Editing a minibinder against pyridoxal kinase

The target is pyridoxal kinase: MSAVEEALRKERNKRVLSIQSHVVHGYAGNKASVFPLQINGFEVDPINSVQFSNHAGNVEFLNLPTRYKHVKGQRLTDVELTELYEGLKLNEINEYSYILTGYCGNVSFLKKIADIITDLKNNDPNVMFVCDPVMGDNGKYYVPKDLLPVYRDVIVPMADVLTPNAFELGYCE

The starting binder has 63 residues: GKKIIVVLLPKDSNPISILLGPFKKDGIDYLKLTMVFENGDIQIAVVDVEEREVVFDKLIKNN

This is the structural model for those sequences.
Amino acid sequence: MSAVEEALRKERNKRVLSIQSHVVHGYAGNKASVFPLQINGFEVDPINSVQFSNHAGNVEFLNLPTRYKHVKGQRLTDVELTELYEGLKLNEINEYSYILTGYCGNVSFLKKIADIITDLKNNDPNVMFVCDPVMGDNGKYYVPKDLLPVYRDVIVPMADVLTPNAFELGYCE
Amino acid sequence: GKKIIVVLLPKDSNPISILLGPFKKDGIDYLKLTMVFENGDIQIAVVDVEEREVVFDKLIKNN
């Protein structure tokens, strides 16, 4: 393998599939992560699980004054996620060093994420899945409870790195 | 199966971003995770990839 081929292969090894939220105004999920990852030399393929106008505002979850009373936008469906991944796969560009996931709002979408992770790990067992298992805090859930068994029984067992708070860690095991 | 590496976040926290920083030192592969929080706190964790262990974990408070 030539030095050029090895350098190009190293570039492919810094690829991240990032399945997180997007906001038009503010910073969360992919909006907060994509640019700093690119500056650190990553090729980032963002899939935006939602596109919202701004941070979702539930006053109960913020210790700071919320600036926003309303949120509008779109949620990516499991069918649309399937179509995006199929396109990546058909073009043979579904190769990643890292998978990064965050908030997920429904079971069918989360199960499709699990299918994608399985396919990527079958393709390259060295891919690292970094999972933020967003469920809740202080005994309160801010995702539908039917997501919890899917995280515990399907998603978490596939994770290489898990970033829970104490509440989420207790549920995962 | 492989050991799951757990990076425990502070109570009442969710990061607004998680940044990845792979690096090699003395022949060992590491992964640095940088969690940035809404209040300006930063958590830095470093993982030994082969041993699958957290070898550094520090929360830097934004005073």
């Amino acid at each position: 393998m030539s030095a050029v081929e090895e350098a190009l292969r190293k570039e492919r090894n810094k690829r991240v599939l990032s399945i997180q939220s997007h906001v038009v105004h503010g910073y969360a999920g992919n909006k907060a992560s994509v640019f700093p990852l690119q500056i650190n030399g990553f090729e980032v393929d963002p899939i935006n699980s939602v596109q919202f106008s701004n941070h979702a505002g539930n006053v109960e979850f913020l210790n700071l004054p919320t600036r926003y009373k309303h949120v509008k936008g779109q949620r990516l469906t499991d069918v649309e996620l399937t179509e995006l991944y199929e396109g990546l796969k058909l073009n043979e560009i579904n190769e990643y060093s890292y998978i990064l996931t965050g908030y997920c709002g429904n079971v069918s979408f989360l199960k499709k994420i699990a299918d994608i992770i399985t396919d990527l790990k079958n393709n390259d067992p060295n891919v690292m899945f970094v999972c933020d298992p967003v469920m809740g805090d202080n005994g309160k859930y801010y995702v539908p409870k039917d997501l919890l068994p899917v995280y515990r029984d399907v998603i978490v067992p596939m994770a290489d790195v898990l970033t829970p708070n104490a509440f989420e860690l207790g549920y995962c095991e | 199966g492989k050991k799951i590496i757990v990076v425990l976040l502070p109570k009442d926290s969710n990061p607004i971003s998680i940044l990845l920083g792979p690096f090699k030192k003395d022949g060992i592969d590491y992964l640095k995770l940088t969690m940035v929080f809404e209040n300006g706190d930063i958590q830095i964790a470093v993982v030994d990839v082969e041993e699958r262990e957290v070898v550094f974990d520090k929360l830097i408070k934004n005073n």

The binder's N-terminal loop runs along target residues D160 to N165, held by backbone hydrogen bonds. Its first strand crosses the target helix bearing A32, S33, P36 and L37 and reaches a hydrophobic surface around target F42, Y98, L100 and V130. The connecting loop passes an acidic patch formed by target D132, D137 and E168, while binder R52 makes a salt bridge with target D160.

All structures and binding changes here are computed, and none has been checked by experiment. Each variant is built on the incumbent, the best design so far, and compared with it.

1. With V6W, S17Y and R52Y, predicted affinity falls below that of the starting design. Binder W6 reaches beyond target P164 to L162, L169, C172 and E173, while Y17 keeps serine's neighbours, target A32 and S33. Y52 hydrogen-bonds to target D160 but cannot preserve the salt bridge. Losing that charge pair may outweigh the extra packing, though either of the other bulky rings could also be responsible.

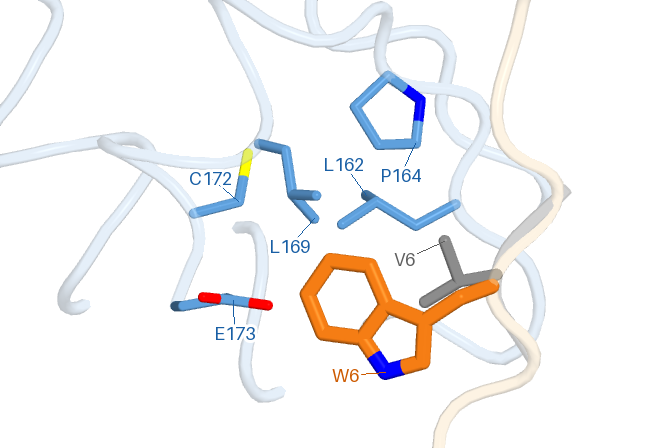
V6W beside target L162, P164, L169, C172 and E173, with the old side chain gray, the new one orange and target residues blue. Here and below, any dashes link polar atoms that lie close in one sampled model; the text goes by what most predictions agree on, which may be fewer bonds.

2. The I5L, V7L and R52Q edits greatly reduce predicted affinity. Both leucines preserve the backbone hydrogen bonds, and L7 adds packing against target V161 and T163. However, Q52 only grazes target D160, and binder L33 loses target V161, even as binder K2 and I4 gain contacts. The missing salt bridge is again a suspect, alongside the altered branching of the loop's side chains.

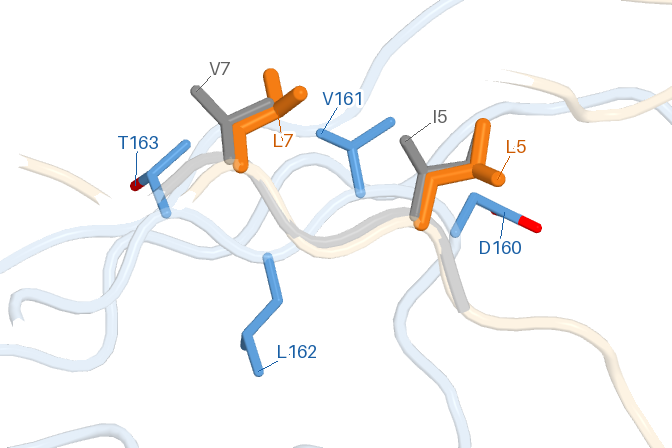
I5L and V7L alongside target D160, V161, L162 and T163.

3. For L9D, computed affinity comes out about level, and the incumbent stays. Binder L9 lies against target T163, P164 and N165, with a backbone hydrogen bond to P164, whereas aspartate finds no lasting partner. The N-terminus rearranges, with binder I4 taking over from I5 in bonding to target D160, and binder K3 settling against target V156 and L162. That adjustment may compensate for the loss.

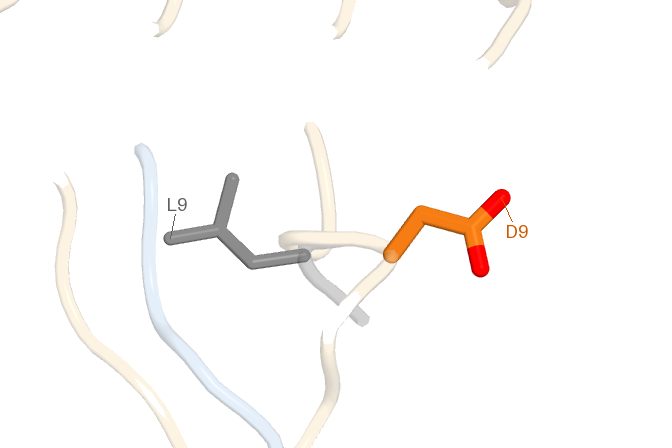
L9D, with the old binder laid onto the new pose and no target residue near enough to draw.

4. Swap in V6E and N14D, and the design is expected to bind more weakly. E6 gives up valine's packing on target P164. Binder N14 only brushes target Y142 and E168; D14 hydrogen-bonds to Y142 but brings a negative charge close to target D132, D137 and E168. Repulsion and lost hydrophobic contact are both plausible costs, and this variant cannot separate them.

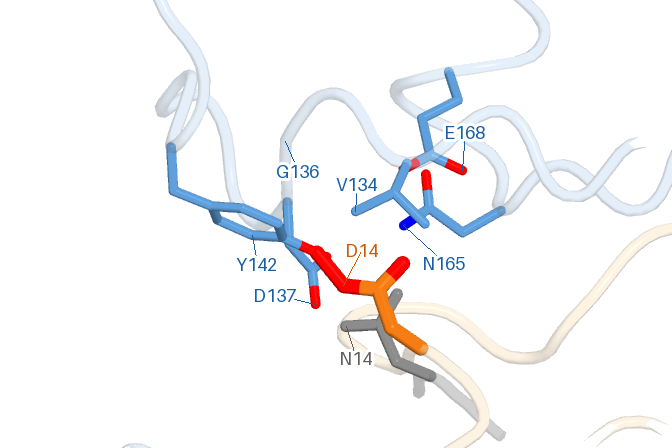
N14D among target V134, D137, Y142, N165 and E168.

5. Judged against the incumbent, N14H improves predicted binding, and it is carried forward. Where asparagine hardly engages, histidine hydrogen-bonds to target D132, N165 and E168 and rests against V134. Its ring probably suits this acidic patch because it reaches further and donates hydrogen bonds without adding negative charge. The gain belongs to this edit alone, and comes despite binder I18 losing its packing on target D132 and T163.

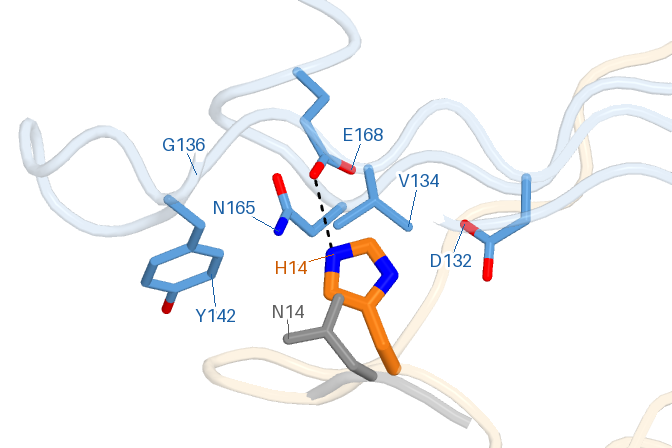
N14H among target D132, V134, Y142, N165 and E168.

6. If the binder acquires I4P, G21D and L59F, the modelled complex becomes more stable, and all three edits are kept. P4 sits against target A159 and L162, where isoleucine lay on V156. D21 comes just within reach of target N40, while neighbouring binder L20 gains a backbone hydrogen bond to N40 and packing on target V130. Position 59 has no persistent target contact before or after. Adding proline and removing glycine may both restrain the backbone usefully, but no single edit can take the credit.

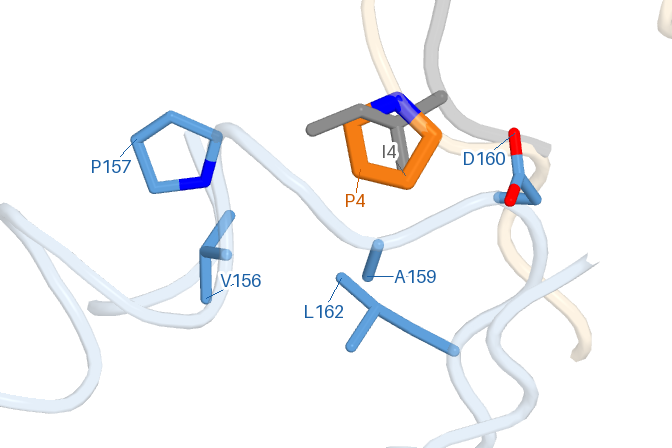
I4P near target V156, P157, A159, D160 and L162.

7. With L31M, predicted affinity drops below the incumbent's. Methionine keeps leucine's contact with target Y98 and adds M128, but binder L20 loses its backbone hydrogen bond to target N40. The longer, more flexible side chain may disturb the seating of the first strand, so touching more of the target need not help.

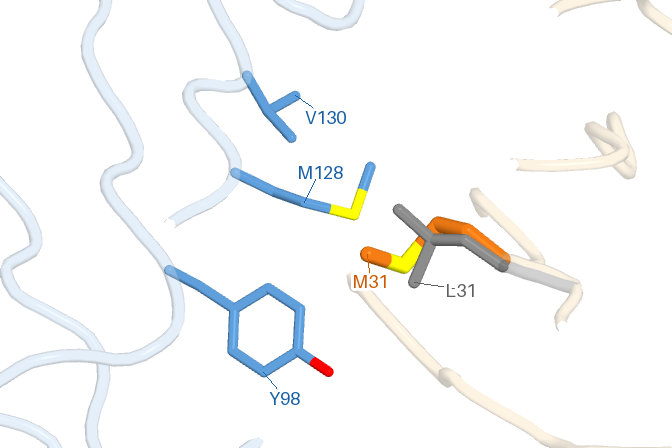
L31M against target Y98, M128 and V130.

8. The S13K edit is essentially neutral for predicted affinity and is not kept. Serine skims target D137 and N165, and lysine merely skims D137, forming no salt bridge despite its complementary charge. Elsewhere, binder V6 gains packing on target L169, while binder H14 loses its hydrogen bond and packing with target E168. These changes may offset each other or simply matter little.

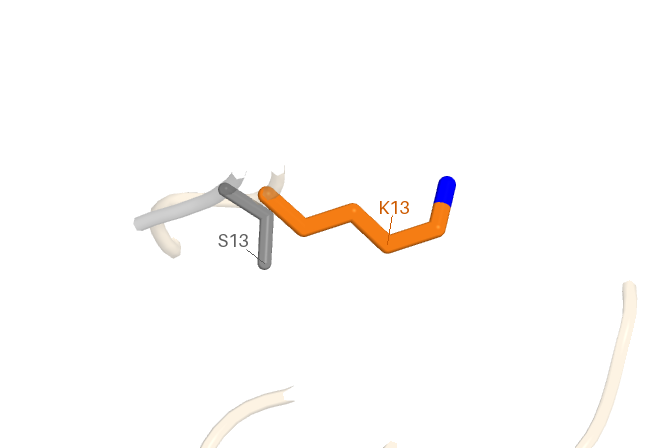
S13K, with no target residue close enough to be drawn.

9. For L8D with D21N, computed affinity goes down. Binder L8 rests on target N165, whereas aspartate makes only glancing contact with P164 and L169. Position 21 trades a marginal contact with target N40 for one with target K14, and binder S17 exchanges packing on target S33 for a hydrogen bond to the backbone of A32. Losing the leucine's packing is a reasonable explanation, though D21N may contribute.

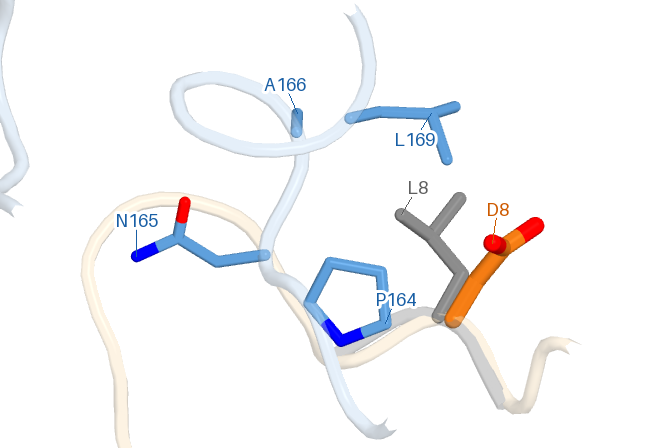
L8D near target P164, N165, A166 and L169.

10. Swap in V6I and S13K, and the design is expected to bind much like the incumbent, which stays. Isoleucine extends valine's contact with target P164 to L162 and L169. K13 again only grazes target D137, and binder H14 loses packing on target E168. Since S13K alone is about neutral, the extra hydrophobic surface at position 6 appears to buy little.

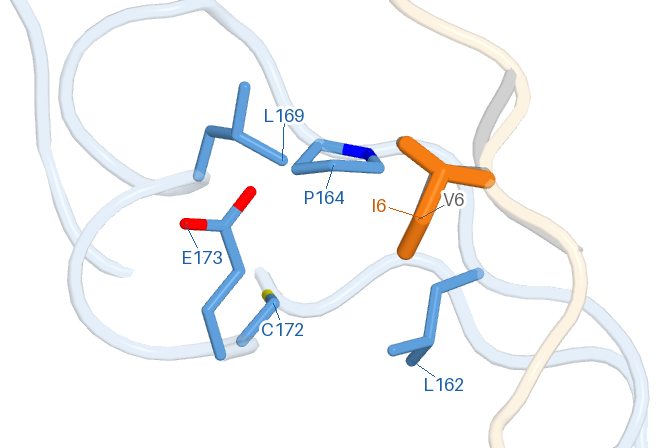
V6I beside target L162, P164, L169, C172 and E173.

11. Judged against the incumbent, P22I gives much poorer predicted binding. Binder P22 nestles against target K14, F42 and Y98; isoleucine keeps K14 and Y98 but loses F42. Binder H14 also loses packing on target E168, though that happens in neutral variants too. Hydrophobicity alone seems insufficient here: proline's compact ring probably fits the aromatic pair while fixing the local backbone.

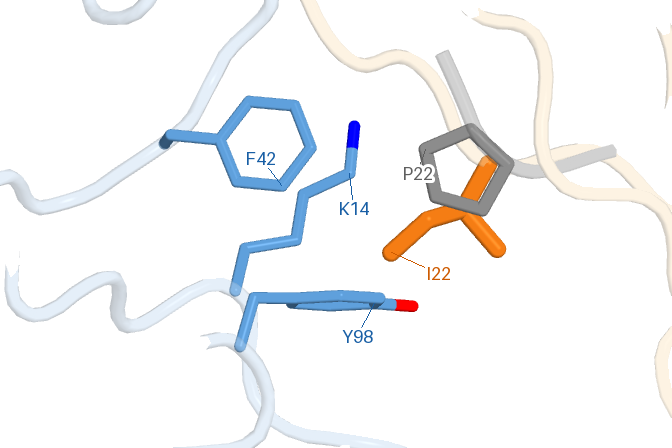
P22I against target K14, F42 and Y98.

12. If the binder acquires L9Y, L31H and E38Y, the complex is predicted to be far less stable. In the incumbent, L9 lies along target T163 to N165, L31 contacts target Y98, and E38 is at the fringe of target H55. The variant cannot be placed reliably, so its contacts offer no explanation. Crowding at position 9 or added polarity at 31 is only conjecture.

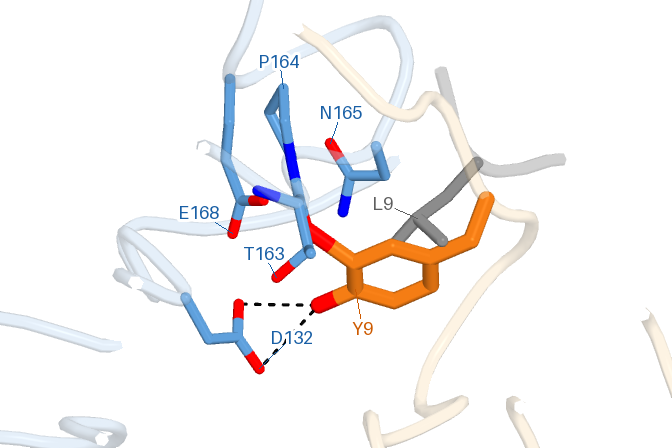
L9Y with target D132, T163, P164, N165 and E168.

13. With P22W, predicted affinity falls far below the incumbent's. Tryptophan abandons target K14, F42 and Y98 and lies against target R12 instead. Binder L20 loses target V130, and binder H14 loses its hydrogen bond to target N165 and packing on E168. The indole is probably too large for proline's niche. Together with P22I, this suggests a need for proline's particular shape.

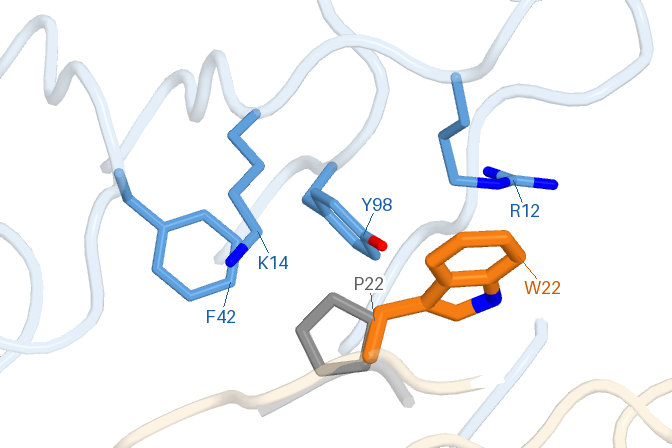
P22W with target R12, K14, F42 and Y98.

14. The V7I and D12T edits enhance predicted affinity, and both are carried forward. I7 keeps the backbone hydrogen bond to target L162 and adds packing on V161. Binder D12 hydrogen-bonds to target D137 and N138 but holds its charge near that of D137; neutral T12 packs against D137 and makes a backbone hydrogen bond with target N165, which binder H14 releases. Relieved repulsion and better packing could each contribute. Leucine at position 7 also reaches V161 in variant 2, so that contact alone guarantees nothing.

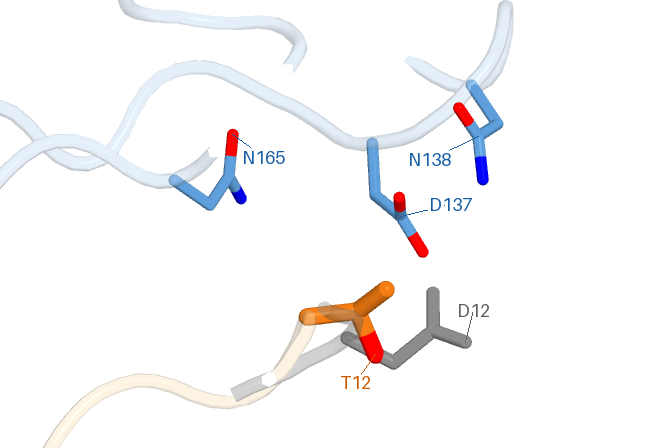
D12T beside target D137, N138 and N165.

15. For P4N, computed affinity is about unchanged, and proline stays. Proline packs against target A159 and L162, while asparagine keeps L162 and hydrogen-bonds to the backbone of target V156 and A159. With target backbone available here, a small polar side chain can apparently make up for the packing it gives away.

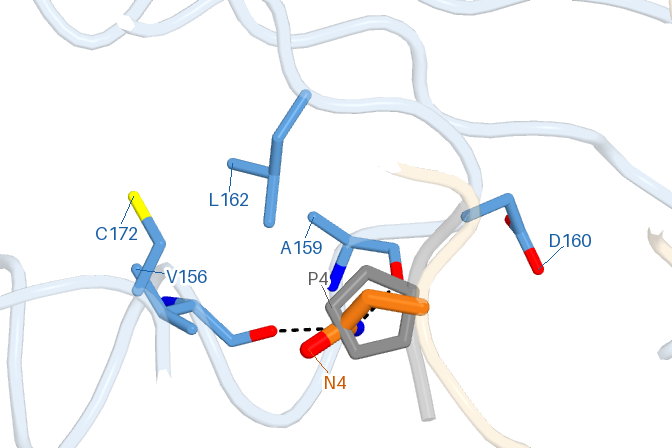
P4N near target V156, A159, D160 and L162.

16. Swap in L19P, P22E and R52A, and the design is expected to bind far more weakly. No dependable pose emerges, so only the old contacts can guide interpretation. The edits remove the leucine on target P36, the proline against target K14, F42 and Y98, and the arginine paired with target D160. Proline at 19 could also distort the strand. Any of these might be costly.

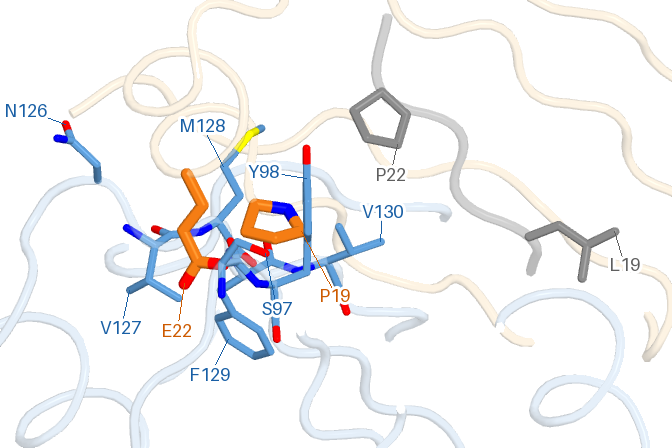
L19P and P22E, with the variant laid onto the earlier design's pose, near target S97, Y98, M128 and V130.

The best design overall is variant 14, which carries I4P, V7I, D12T, N14H, G21D and L59F. It is predicted to bind far better than the start, and its interface is modelled with confidence.

Its sequence is: GKKPIVILLPKTSHPISILLDPFKKDGIDYLKLTMVFENGDIQIAVVDVEEREVVFDKFIKNN

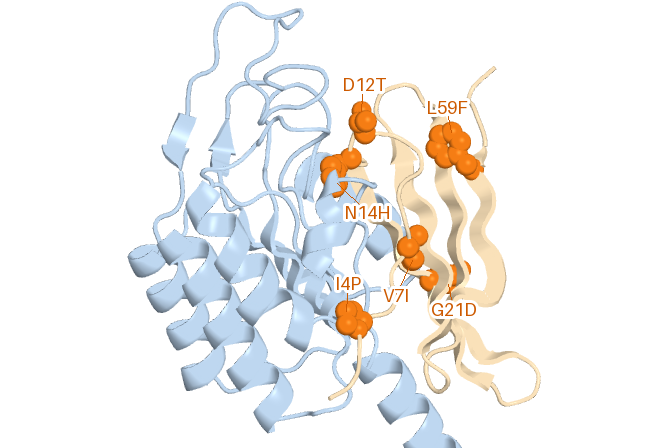
The whole final complex, with the target pale blue, the binder pale orange and side chains that differ from the start as orange spheres.

The predictions favor a binder that pairs its backbone with target D160 to P164 through positions 5, 7 and 9, with aliphatic side chains along that stretch. The best design has isoleucines at 5 and 7 against target V161 and leucine at 8 against N165. Position 4 accepts proline or asparagine, and position 9 tolerates aspartate. Extra bulk at 6 shows no benefit, and acids at 6 or 8 appear only in poorer variants, though always alongside other edits.

At the target's acidic patch, they favor histidine at binder position 14, hydrogen-bonding to target D132 and E168, the only gain traced to a single edit. Neutral threonine at 12 fits the same chemistry. Negative charge is probably best avoided at both positions, while lysine at 13 adds nothing evident.

On the hydrophobic surface, they favor keeping binder I18, L19 and L20 in place, although none was varied alone, with leucine rather than methionine at 31. Above all, they favor proline at 22 against target F42 and Y98, where both larger hydrophobic replacements are very costly. Binder R52 also looks worth keeping opposite target D160, since every variant that replaces it fares worse, although none isolates that edit.